An antibody approaching this site on an SH3 domain-containing protein from Ktedonobacterales faces a mixed chemical problem. Aromatic and small aliphatic side chains lie among hydroxyls, exposed backbone and charges of both signs, and any polar group that the binder shields from water needs a new partner.

The target sequence is: MNRPQADPRRTCHVTKDYQASSPDPISVEAYESFAVSEKRSAWEDNPAWIWVWCTDQRGKSGWMPKNIIHMDADTKVGMTSSAYNAIELTVTVGQKLTIEHEESGWYWCYDQLGNHGWVPISHVLILS

The starting antibody Fv is: VH: QVQLQQSGPRLVRPSQTLSLTCAISGDSVKKTYAIWSWIRQSPSRGLEWLGRTLYIDSWVNKYAVSVESRITVNPDTSRNQFTLQLNSVTPEDTALYYCARIDQEDDKEGLFDYWGQGTLVTVSS VL: QSALTQPASVSGSPGQSITISCTGTSSDIGYGYYVHWYQQHPDKAPKVLLYEDSKRPSGVSSRFSGSKSGNTASLTISGLQAEDQADYHCQSYGSGDDYVFGGGTKLTVL

The two are predicted to dock like this:
């Protein structure tokens, strides 16, 4: 049997507009070193959804989930075990998206054109 | 308050090395979120970014393609400064040279927020 | 690395409004990178005028405004004053993770 072992993704539609904050933020490969700042943000004041401001070797910055960062506290150098891109999607009400991952109050999604990016969970409604 | 103070010679002969220093006060050259750059200005080319250094777990440099074979930017943590070396200069390297900072922690991506006073370097026989 | 295109000079009379354009490509401004503007008086270093397309630092007059559409950013100076006579530079990221400037625009106040 040659049927792919696909894991169907949930779909959602946008209920509130979101404008992406940067077109080319921090983007790192697995185990690539990046700088970890002292700047933290708790998404929607949720203490489980902590994001950390970081800078990659290209000099590009962005928010990374604290949960995925392995950091040396003395040097402020971080790494992730998988690649990470902080890019967000700009979306408008009624737009349909496919969800791949959830992290710290956001979905990693792709749109109908195949563009990937983060969208706040609070800005979408699950369809499936 | 961050200040960038430049020094270096104003006259350099063709084929020699242009060396400039940018001394930093009110900040650290080893600040992991700061990007330290050299930029030059001439009537024919306007402002032209030359290169930068930044520190993460080591010093990471990037140079403009136009000068990458001749340029080195060197941080000096003990003196809290960074230098420009431009080898094999020609009269086309005559320009007003600036050092400048970007502070990535300030959320103002790619913005040169502090500049040195400028050093006019003439390349002439 | 490609430069952004600005007019070499513009002029206006006191009280008028003027606009300075900054045109890039789909790989820089058109990709969505922020545009910053610097004002440079004679014999002075450039200093930040606008950042992130349209934001003003503290101390910059609301007479200065910015916009961006497609491959082009624009700086508008309303209520032109003599002290606005200066050079104006736009800046963005280039396609190679480098920084690119416009050629600069000399503003003359007549």
């Amino acid at each position: 049997m040659n049927r792919p072992q696909a894991d169907p993704r949930r779909t959602c539609h946008v209920t509130k507009d979101y404008q992406a904050s940067s077109p080319d933020p921090i983007s790192v490969e697995a185990y690539e070193s990046f700088a970890v700042s002292e700047k933290r943000s708790a998404w929607e004041d949720n203490p489980a959804w902590i994001w950390v401001w970081c800078t990659d070797q290209r000099g590009k910055s962005g928010w990374m989930p604290k949960n995925i960062i392995h950091m040396d506290a003395d040097t402020k150098v971080g790494m992730t075990s998988s690649a990470y891109n902080a890019i967000e999607l700009t979306v408008t009400v009624g737009q349909k998206l496919t969800i791949e991952h959830e992290e710290s109050g956001w979905y990693w999604c792709y749109d109908q054109l195949g563009n990937h990016g983060w969208v706040p969970i609070s800005h979408v409604l699950i369809l499936s | 308050q961050v200040q960038l103070q430049q020094s270096g010679p104003r006259l350099v002969r063709p084929s020699q090395t242009l060396s400039l220093t940018c001394a930093i006060s009110g900040d650290s050259v080893k600040k992991t979120y700061a990007i330290w750059s050299w930029i030059r200005q001439s009537p024919s080319r306007g402002l032209e970014w030359l290169g930068r250094t930044l520190y993460i777990d080591s010093w990471v440099n990037k140079y403009a393609v136009s000068v990458e074979s001749r340029i080195t930017v060197n941080p000096d943590t003990s003196r809290n400064q960074f230098t420009l070396q431009l080898n094999s200069v020609t009269p086309e390297d005559t320009a007003l040279y600036y050092c400048a900072r970007i502070d990535q922690e300030d959320d103002k991506e790619g913005l040169f927020d502090y500049w040195g006073q400028g050093t006019l370097v003439t390349v002439s026989s | 690395q490609s430069a952004l295109t600005q007019p070499a000079s513009v002029s206006g009379s006191p009280g008028q409004s003027i606009t300075i354009s900054c045109t890039g490509t789909s790989s820089d401004i058109g990709y969505g990178y922020y545009v910053h503007w610097y004002q440079q008086h004679p014999d002075k270093a450039p200093k930040v005028l606008l950042y992130e397309d349209s934001k003003r630092p503290s101390g910059v007059s609301s007479r200065f405004s910015g916009s961006k559409s497609g491959n082009t950013a624009s700086l508008t100076i309303s209520g032109l004053q003599a002290e606005d006579q200066a050079d104006y530079h736009c800046q963005s990221y280039g396609s190679g993770d480098d920084y690119v400037f416009g050629g600069g625009t000399k503003l003359t106040v007549l």

All structures and outcomes here are computed predictions, with no experiment behind them. Numbering runs sequentially along each chain. Binder residues are marked heavy or light, and the others belong to the target. Each mutant is built on, and compared with, the best design so far, called the incumbent.

## Mutant 1: heavy 57

The edit is threonine in place of heavy Asp57, a CDR-H2 residue that hydrogen-bonds to target Ser33 and rests against Val77. Following this edit, the antibody is predicted to bind more weakly, and the starting design stays. Threonine keeps the Val77 contact but loses the hydrogen bond, which probably explains the decline.

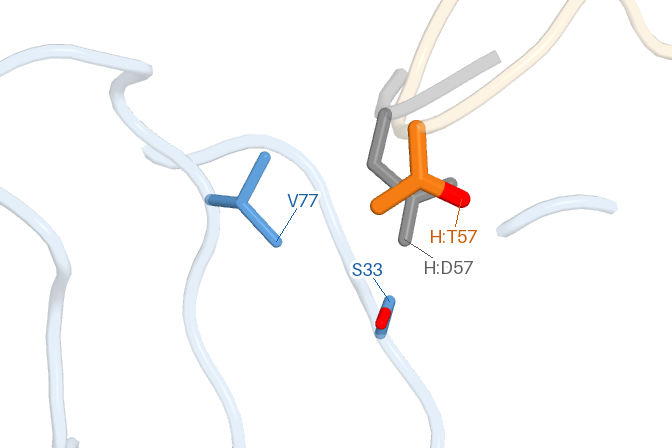
Threonine (orange) in place of heavy Asp57 (gray) is shown with target Ser33 and Val77 (blue). Dashes in these pictures mark polar contacts in a single prediction; a bond that most other predictions lack is treated as absent in the text.

## Mutant 2: three loops

Leucine goes in place of heavy Ile35, which touches target Gly59, and arginine in place of heavy Glu105, which grazes Ser37 through Lys39 and Trp53. Proline goes in place of heavy Asp107, a partner of Lys39 and Trp53, and arginine in place of light Tyr31, which skims Pro23.

This mutant looks like a large step backward in predicted binding. No reliable complex emerges, so contacts cannot identify the cause.

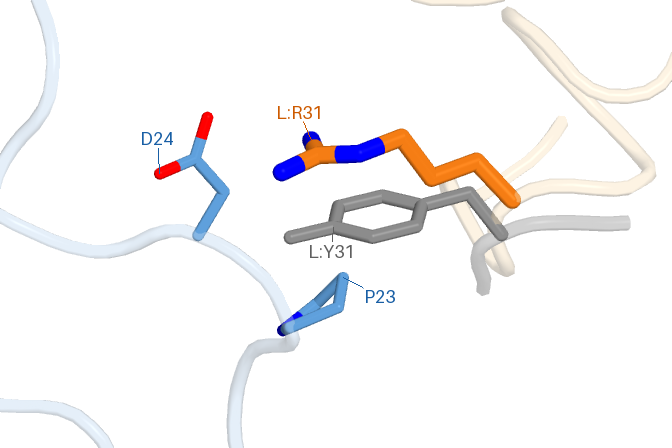
Arginine in place of light Tyr31 is overlaid on the incumbent's pose beside target Pro23 and Asp24.

## Mutant 3: heavy 109 and light 93

Isoleucine goes in place of heavy Glu109, which hydrogen-bonds from CDR-H3 to target Ser22 and the Ser61 backbone. Leucine goes in place of light Tyr93, which lies against Lys60.

Once these edits are made, the modelled interaction is severely undermined, and the antibody's placement becomes uncertain. Neither new side chain can hydrogen-bond, which may suit this polar patch poorly.

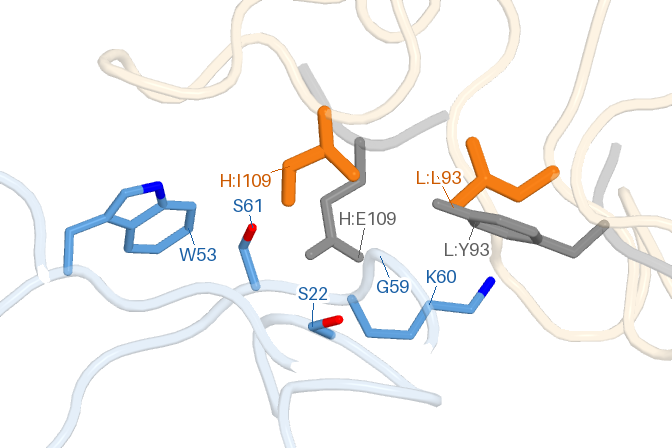
Isoleucine in place of heavy Glu109 and leucine in place of light Tyr93 appear with target Ser22, Trp53, Lys60 and Ser61.

## Mutant 4: polar exchanges

Asparagine goes in place of both heavy Asp57, the partner of target Ser33, and light Tyr33, which touches Pro23 and hydrogen-bonds to Asp24. Histidine goes in place of heavy Glu109, bonded to Ser22 and Ser61. Glutamate goes in place of light Asp97, which forms salt bridges with Arg58 and Lys60.

Under these edits, interaction is expected to be disfavoured. All those hydrogen bonds and salt bridges disappear, leaving the histidine against Trp53 and the glutamate against Arg58. New bonds from the CDR-L3 backbone to Lys60 apparently fail to compensate.

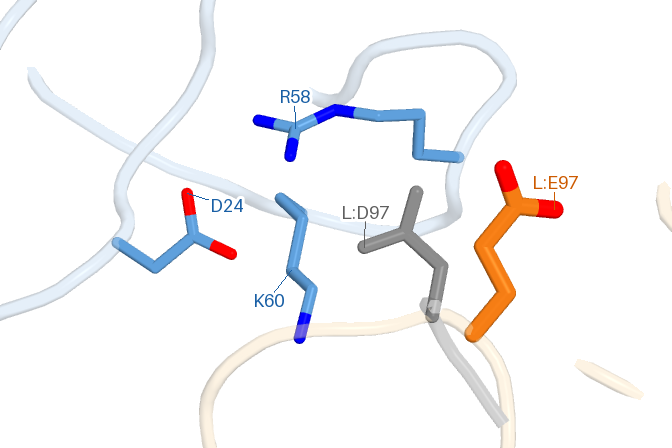
Glutamate in place of light Asp97 appears with target Asp24, Arg58 and Lys60.

## Mutant 5: light 32

The edit is tyrosine in place of light Gly32, which only brushes target Pro23 from CDR-L1. Following it, predicted binding is weaker. The ring reaches Ala20 and Pro23, but light Tyr33 loses Asp24 and heavy Ile35 leaves Gly59. The added bulk seems to win new contacts by displacing more useful ones.

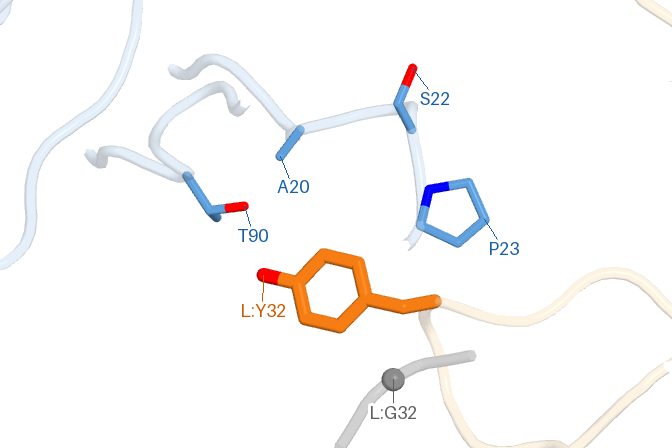
Tyrosine in place of light Gly32 appears with target Ala20, Ser22, Pro23 and Thr90.

## Mutant 6: heavy 104

Threonine goes in place of heavy Gln104 in CDR-H3. The glutamine touches target Thr55 and hydrogen-bonds to Ser61 and the Gly59 backbone, while its own backbone bonds to Trp53.

This mutant looks like an improvement in predicted binding and becomes the incumbent. Threonine gives up Gly59 and Ser61, keeps the Trp53 bond, and now hydrogen-bonds to Thr55 as well as touching it. A short, branched side chain has less freedom to lose on binding, which may make its well-placed hydroxyl especially valuable.

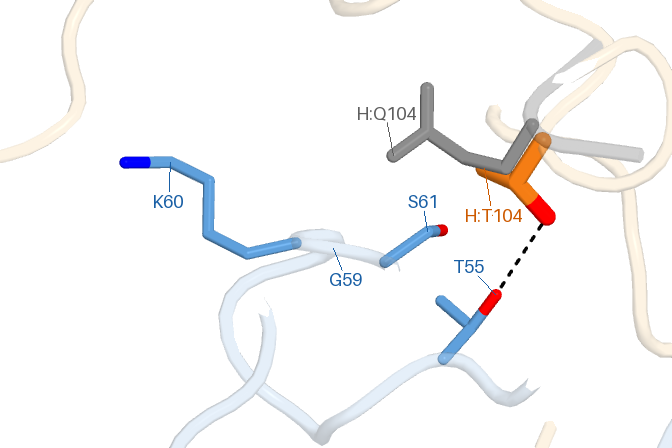
Threonine in place of heavy Gln104 appears with target Thr55, Gly59, Lys60 and Ser61.

## Mutant 7: heavy 104 and light-chain tyrosines

Alanine goes in place of heavy Thr104, the partner of target Thr55. Leucine goes in place of light Tyr33, aspartate in place of light Tyr34 and histidine in place of light Tyr93. These tyrosines contact Asp24, the Ser21 backbone and Lys60, respectively.

Once these edits are made, the computed interaction is greatly weakened. Histidine still engages Lys60, but the hydrogen bonds to Thr55, Asp24 and Ser21 vanish. The missing hydroxyls plausibly share the blame.

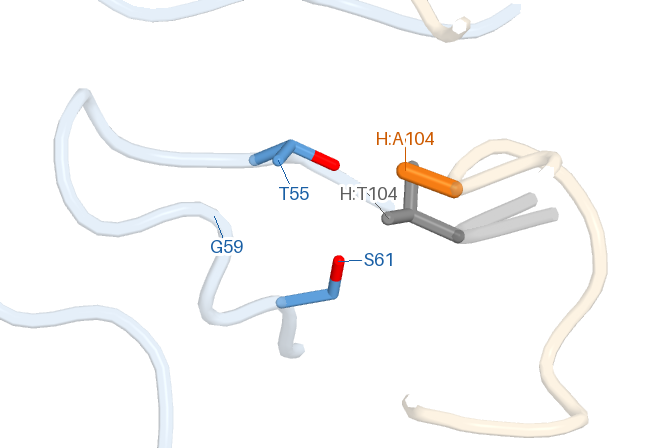
Alanine in place of heavy Thr104 appears with target Thr55, Gly59 and Ser61.

## Mutant 8: strand contacts and light 34

Valine goes in place of heavy Thr32, which grazes target Ala35, and methionine in place of heavy Ile56, nestled among Ser33, Phe34, Ala35, Asp56 and Gln57. Tyrosine goes in place of heavy Thr104, bonded to Trp53 and Thr55, and asparagine in place of light Tyr34, bonded to Ser21.

Under this combination, interaction is predicted to be strongly disfavoured. Valine gains packing and methionine keeps most of isoleucine's, but the bonds to Trp53, Thr55 and Ser21 are lost. Nonpolar contact seems a poor exchange for them.

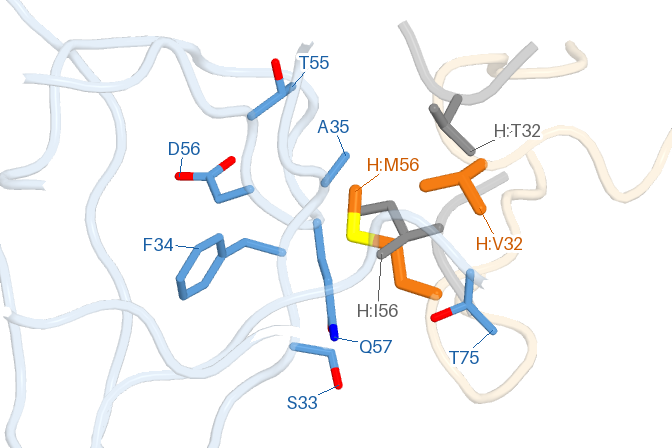
Methionine in place of heavy Ile56 and valine in place of heavy Thr32 appear with target Ser33, Phe34, Ala35, Asp56 and Gln57.

## Mutant 9: light 33

The edit is isoleucine in place of light Tyr33, which leans on target Asp24 and hydrogen-bonds to it. Following this edit, the antibody is expected to bind more weakly. Isoleucine touches Pro23 instead, and contacts shift elsewhere. Like asparagine and leucine earlier, it loses Asp24, suggesting that this position needs both reach and a hydrogen-bond donor.

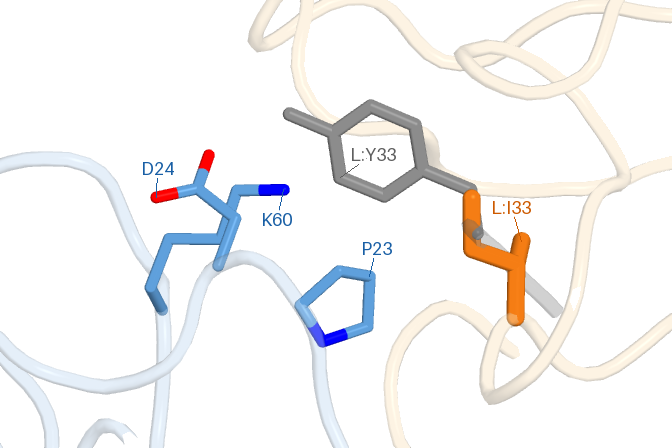
Isoleucine in place of light Tyr33 appears with target Pro23, Asp24 and Lys60.

## Mutant 10: four loops

Proline goes in place of heavy Ile35, beside target Gly59, and lysine in place of heavy Arg52, bonded to the Gln57 backbone. Aspartate goes in place of heavy Glu105, which now engages Ser37 through Lys39, and tryptophan in place of light Tyr31, against Pro23.

In the prediction, this mutant looks like a major setback. It has no dependable binding geometry, so the cause is open. Proline may distort the backbone, or the shorter side chains may miss their partners.

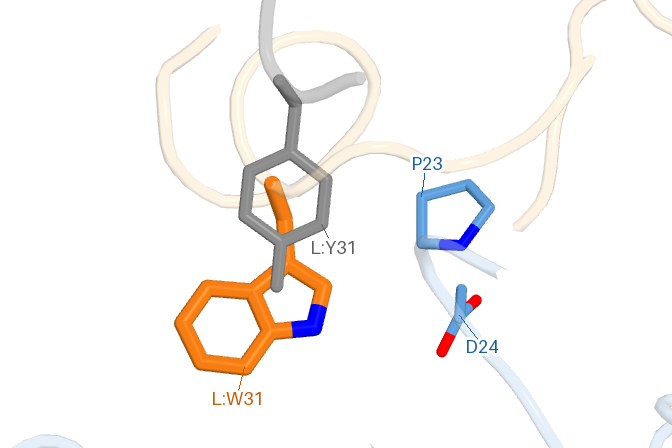
Tryptophan in place of light Tyr31 appears with target Pro23 and Asp24.

## Mutant 11: heavy 104 and light 97

Asparagine goes in place of heavy Thr104, the partner of target Thr55. Valine goes in place of light Asp97, which pairs with Arg58 and Lys60 but sits near the like-charged Asp24.

Once both edits are made, the predicted interaction is badly undermined. Asparagine recovers glutamine's bonds to Gly59 and Ser61 but abandons Thr55, while valine merely touches Lys60. Either the Thr55 contact or the lost salt bridges could account for the drop.

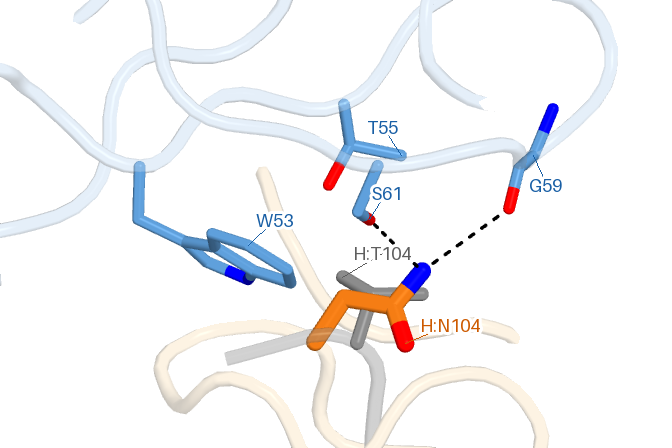
Asparagine in place of heavy Thr104 appears with target Trp53, Thr55, Gly59 and Ser61.

## Mutant 12: heavy 32 and 56

Phenylalanine goes in place of heavy Thr32, in faint contact with target Ala35, and glutamate in place of heavy Ile56, seated against Phe34, Asp56 and their neighbours.

Under this pair, interaction is expected to be heavily disfavoured. No trustworthy pose is available to explain why, though a carboxylate beside target Asp56 could be repelled and the ring could be too bulky.

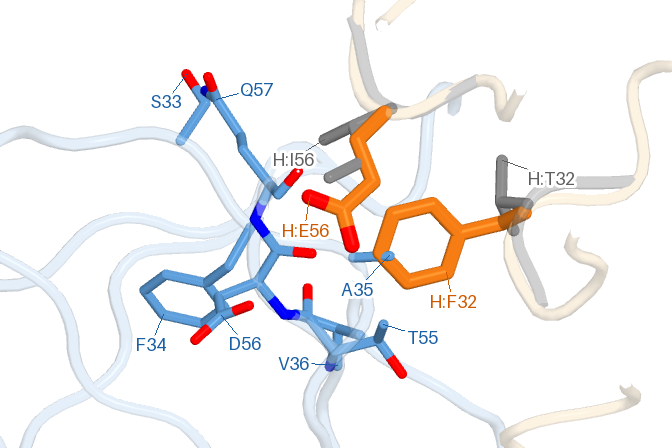
Glutamate in place of heavy Ile56 and phenylalanine in place of heavy Thr32 are overlaid on the incumbent's pose with target Phe34, Ala35, Asp56 and Gln57.

## Mutant 13: heavy 33 and 107

Threonine goes in place of heavy Tyr33, which touches target Ser37. Methionine goes in place of heavy Asp107, which forms a salt bridge with Lys39 and contacts Trp53.

Following these edits, the antibody is predicted to bind more strongly, and both pass into the incumbent. Threonine keeps Ser37, methionine spans Trp53 and Trp63, and heavy Glu105 settles against Lys39. A flexible thioether probably suits the tryptophan rings better than a carboxylate, although this mutant cannot separate the two edits.

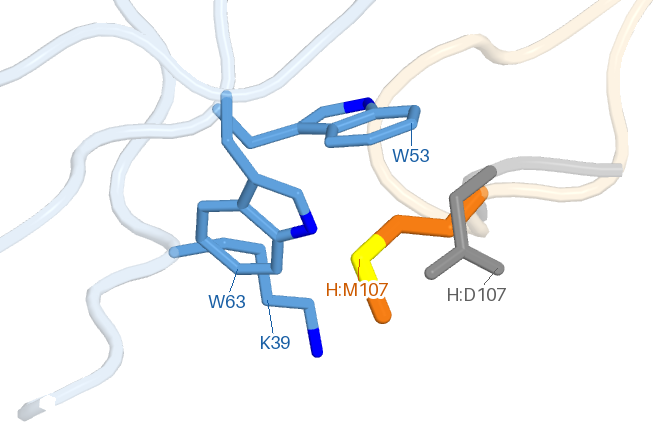
Methionine in place of heavy Asp107 appears with target Lys39, Trp53 and Trp63.

## Mutant 14: heavy 35 and light 31

Tyrosine goes in place of heavy Ile35, against target Gly59, and valine in place of light Tyr31, against Pro23.

This mutant looks like a long step backward in computed binding, and no convincing complex forms. Every mutant that alters these two positions fares this way, but they always change together, so either could be the sensitive one.

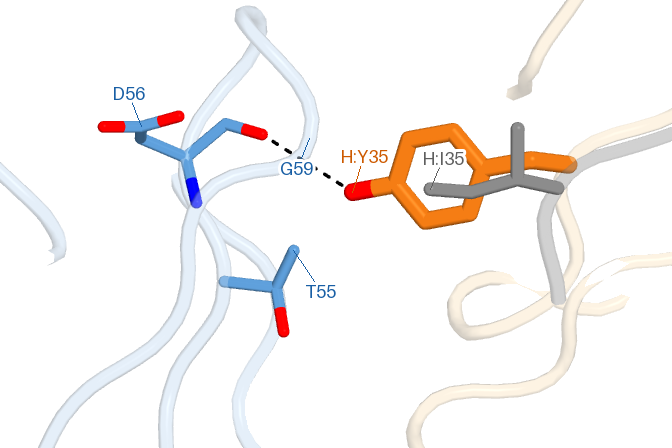
Tyrosine in place of heavy Ile35 appears with target Thr55, Asp56 and Gly59.

## Mutant 15: charge and shape

Isoleucine goes in place of heavy Thr32, which skims target Ala35, Thr75 and Lys76, and arginine in place of heavy Glu109, bonded to Ser22. Lysine goes in place of heavy Ser58 and proline in place of light Gly96, neither of which holds a lasting contact.

Once these edits are made, the modelled interaction is strengthened, and all four carry forward. Isoleucine fits against Ala35, Lys76 and Val77. Arginine lies along Ser22 and Trp53 and bonds to the Ser61 backbone. Lysine only grazes Gln57, and proline has no regular partner. Light Asp97 loses both its Arg58 salt bridge and its closeness to Asp24. Fuller packing and a cation beside an aromatic ring are plausible benefits, but no edit is isolated.

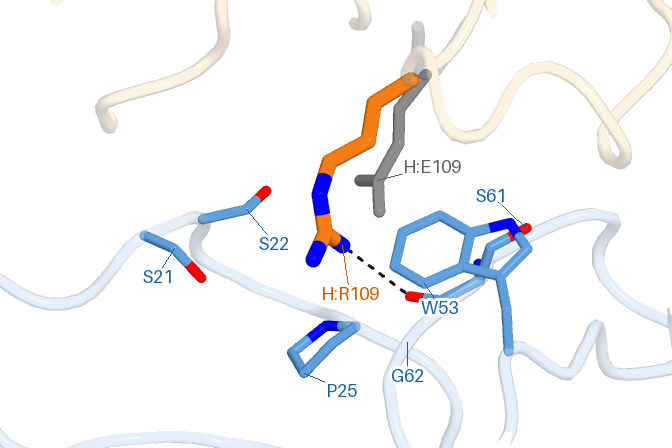
Arginine in place of heavy Glu109 appears with target Ser22, Trp53 and Ser61.

## Mutant 16: heavy 107

The edit is aspartate in place of heavy Met107, which now contacts target Lys39, Trp53 and Trp63. Under this reversion, interaction is predicted to be disfavoured, and methionine stays. The Lys39 salt bridge returns, but the Trp63 contact goes and heavy Glu105 loosens its hold on Glu38 and Lys39. This single edit supports methionine's own contribution, probably because covering both tryptophans is worth more than the ion pair.

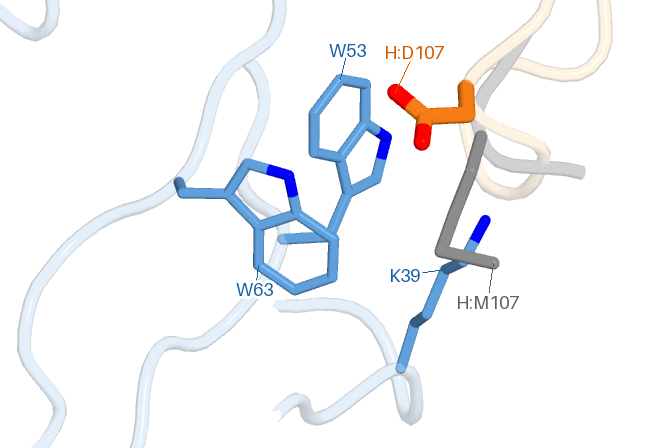
Aspartate in place of heavy Met107 appears with target Lys39, Trp53 and Trp63.

## What the predictions favour

The best design is mutant 15, with predicted binding far better than the start. It carries heavy Ile32, Thr33, Lys58, Thr104, Met107 and Arg109, together with light Pro96.

Its sequence is: VH: QVQLQQSGPRLVRPSQTLSLTCAISGDSVKKITAIWSWIRQSPSRGLEWLGRTLYIDKWVNKYAVSVESRITVNPDTSRNQFTLQLNSVTPEDTALYYCARIDTEDMKRGLFDYWGQGTLVTVSS VL: QSALTQPASVSGSPGQSITISCTGTSSDIGYGYYVHWYQQHPDKAPKVLLYEDSKRPSGVSSRFSGSKSGNTASLTISGLQAEDQADYHCQSYGSPDDYVFGGGTKLTVL

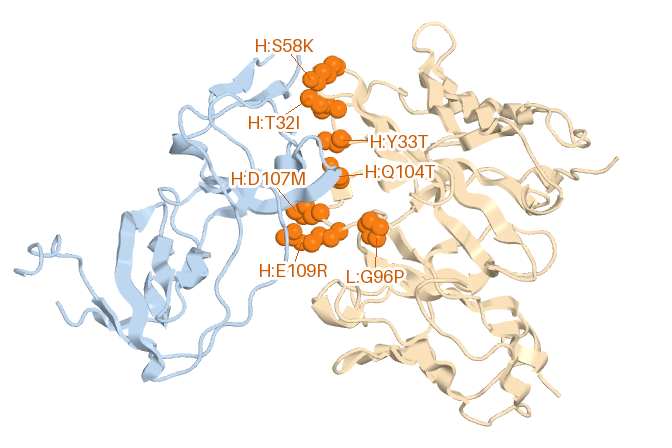
The final complex shows the target in pale blue and the binder in pale orange, with side chains that differ from the start as orange spheres.

The predictions favour a CDR-H3 fitted around target Trp53. The clearest preferences are for a small hydroxyl-bearing side chain at heavy 104, facing Thr55, and a flexible nonpolar one at heavy 107, spanning Trp53 and Trp63. Arginine at heavy 109 and isoleucine at heavy 32 are supported only as part of a group.

Around this centre, single edits favour keeping heavy Asp57 for target Ser33, light Tyr33 for target Asp24, and the small light Gly32. Less direct evidence supports aliphatic packing from heavy Ile35 and heavy Ile56, bonds to the target backbone from heavy Arg52, heavy Glu105 and light Tyr34, and the rings of light Tyr31 and light Tyr93. The predictions argue against crowding CDR-L1, stripping the hydroxyls that reach target Asp24 and Thr55, and giving up contact with the tryptophans for a salt bridge.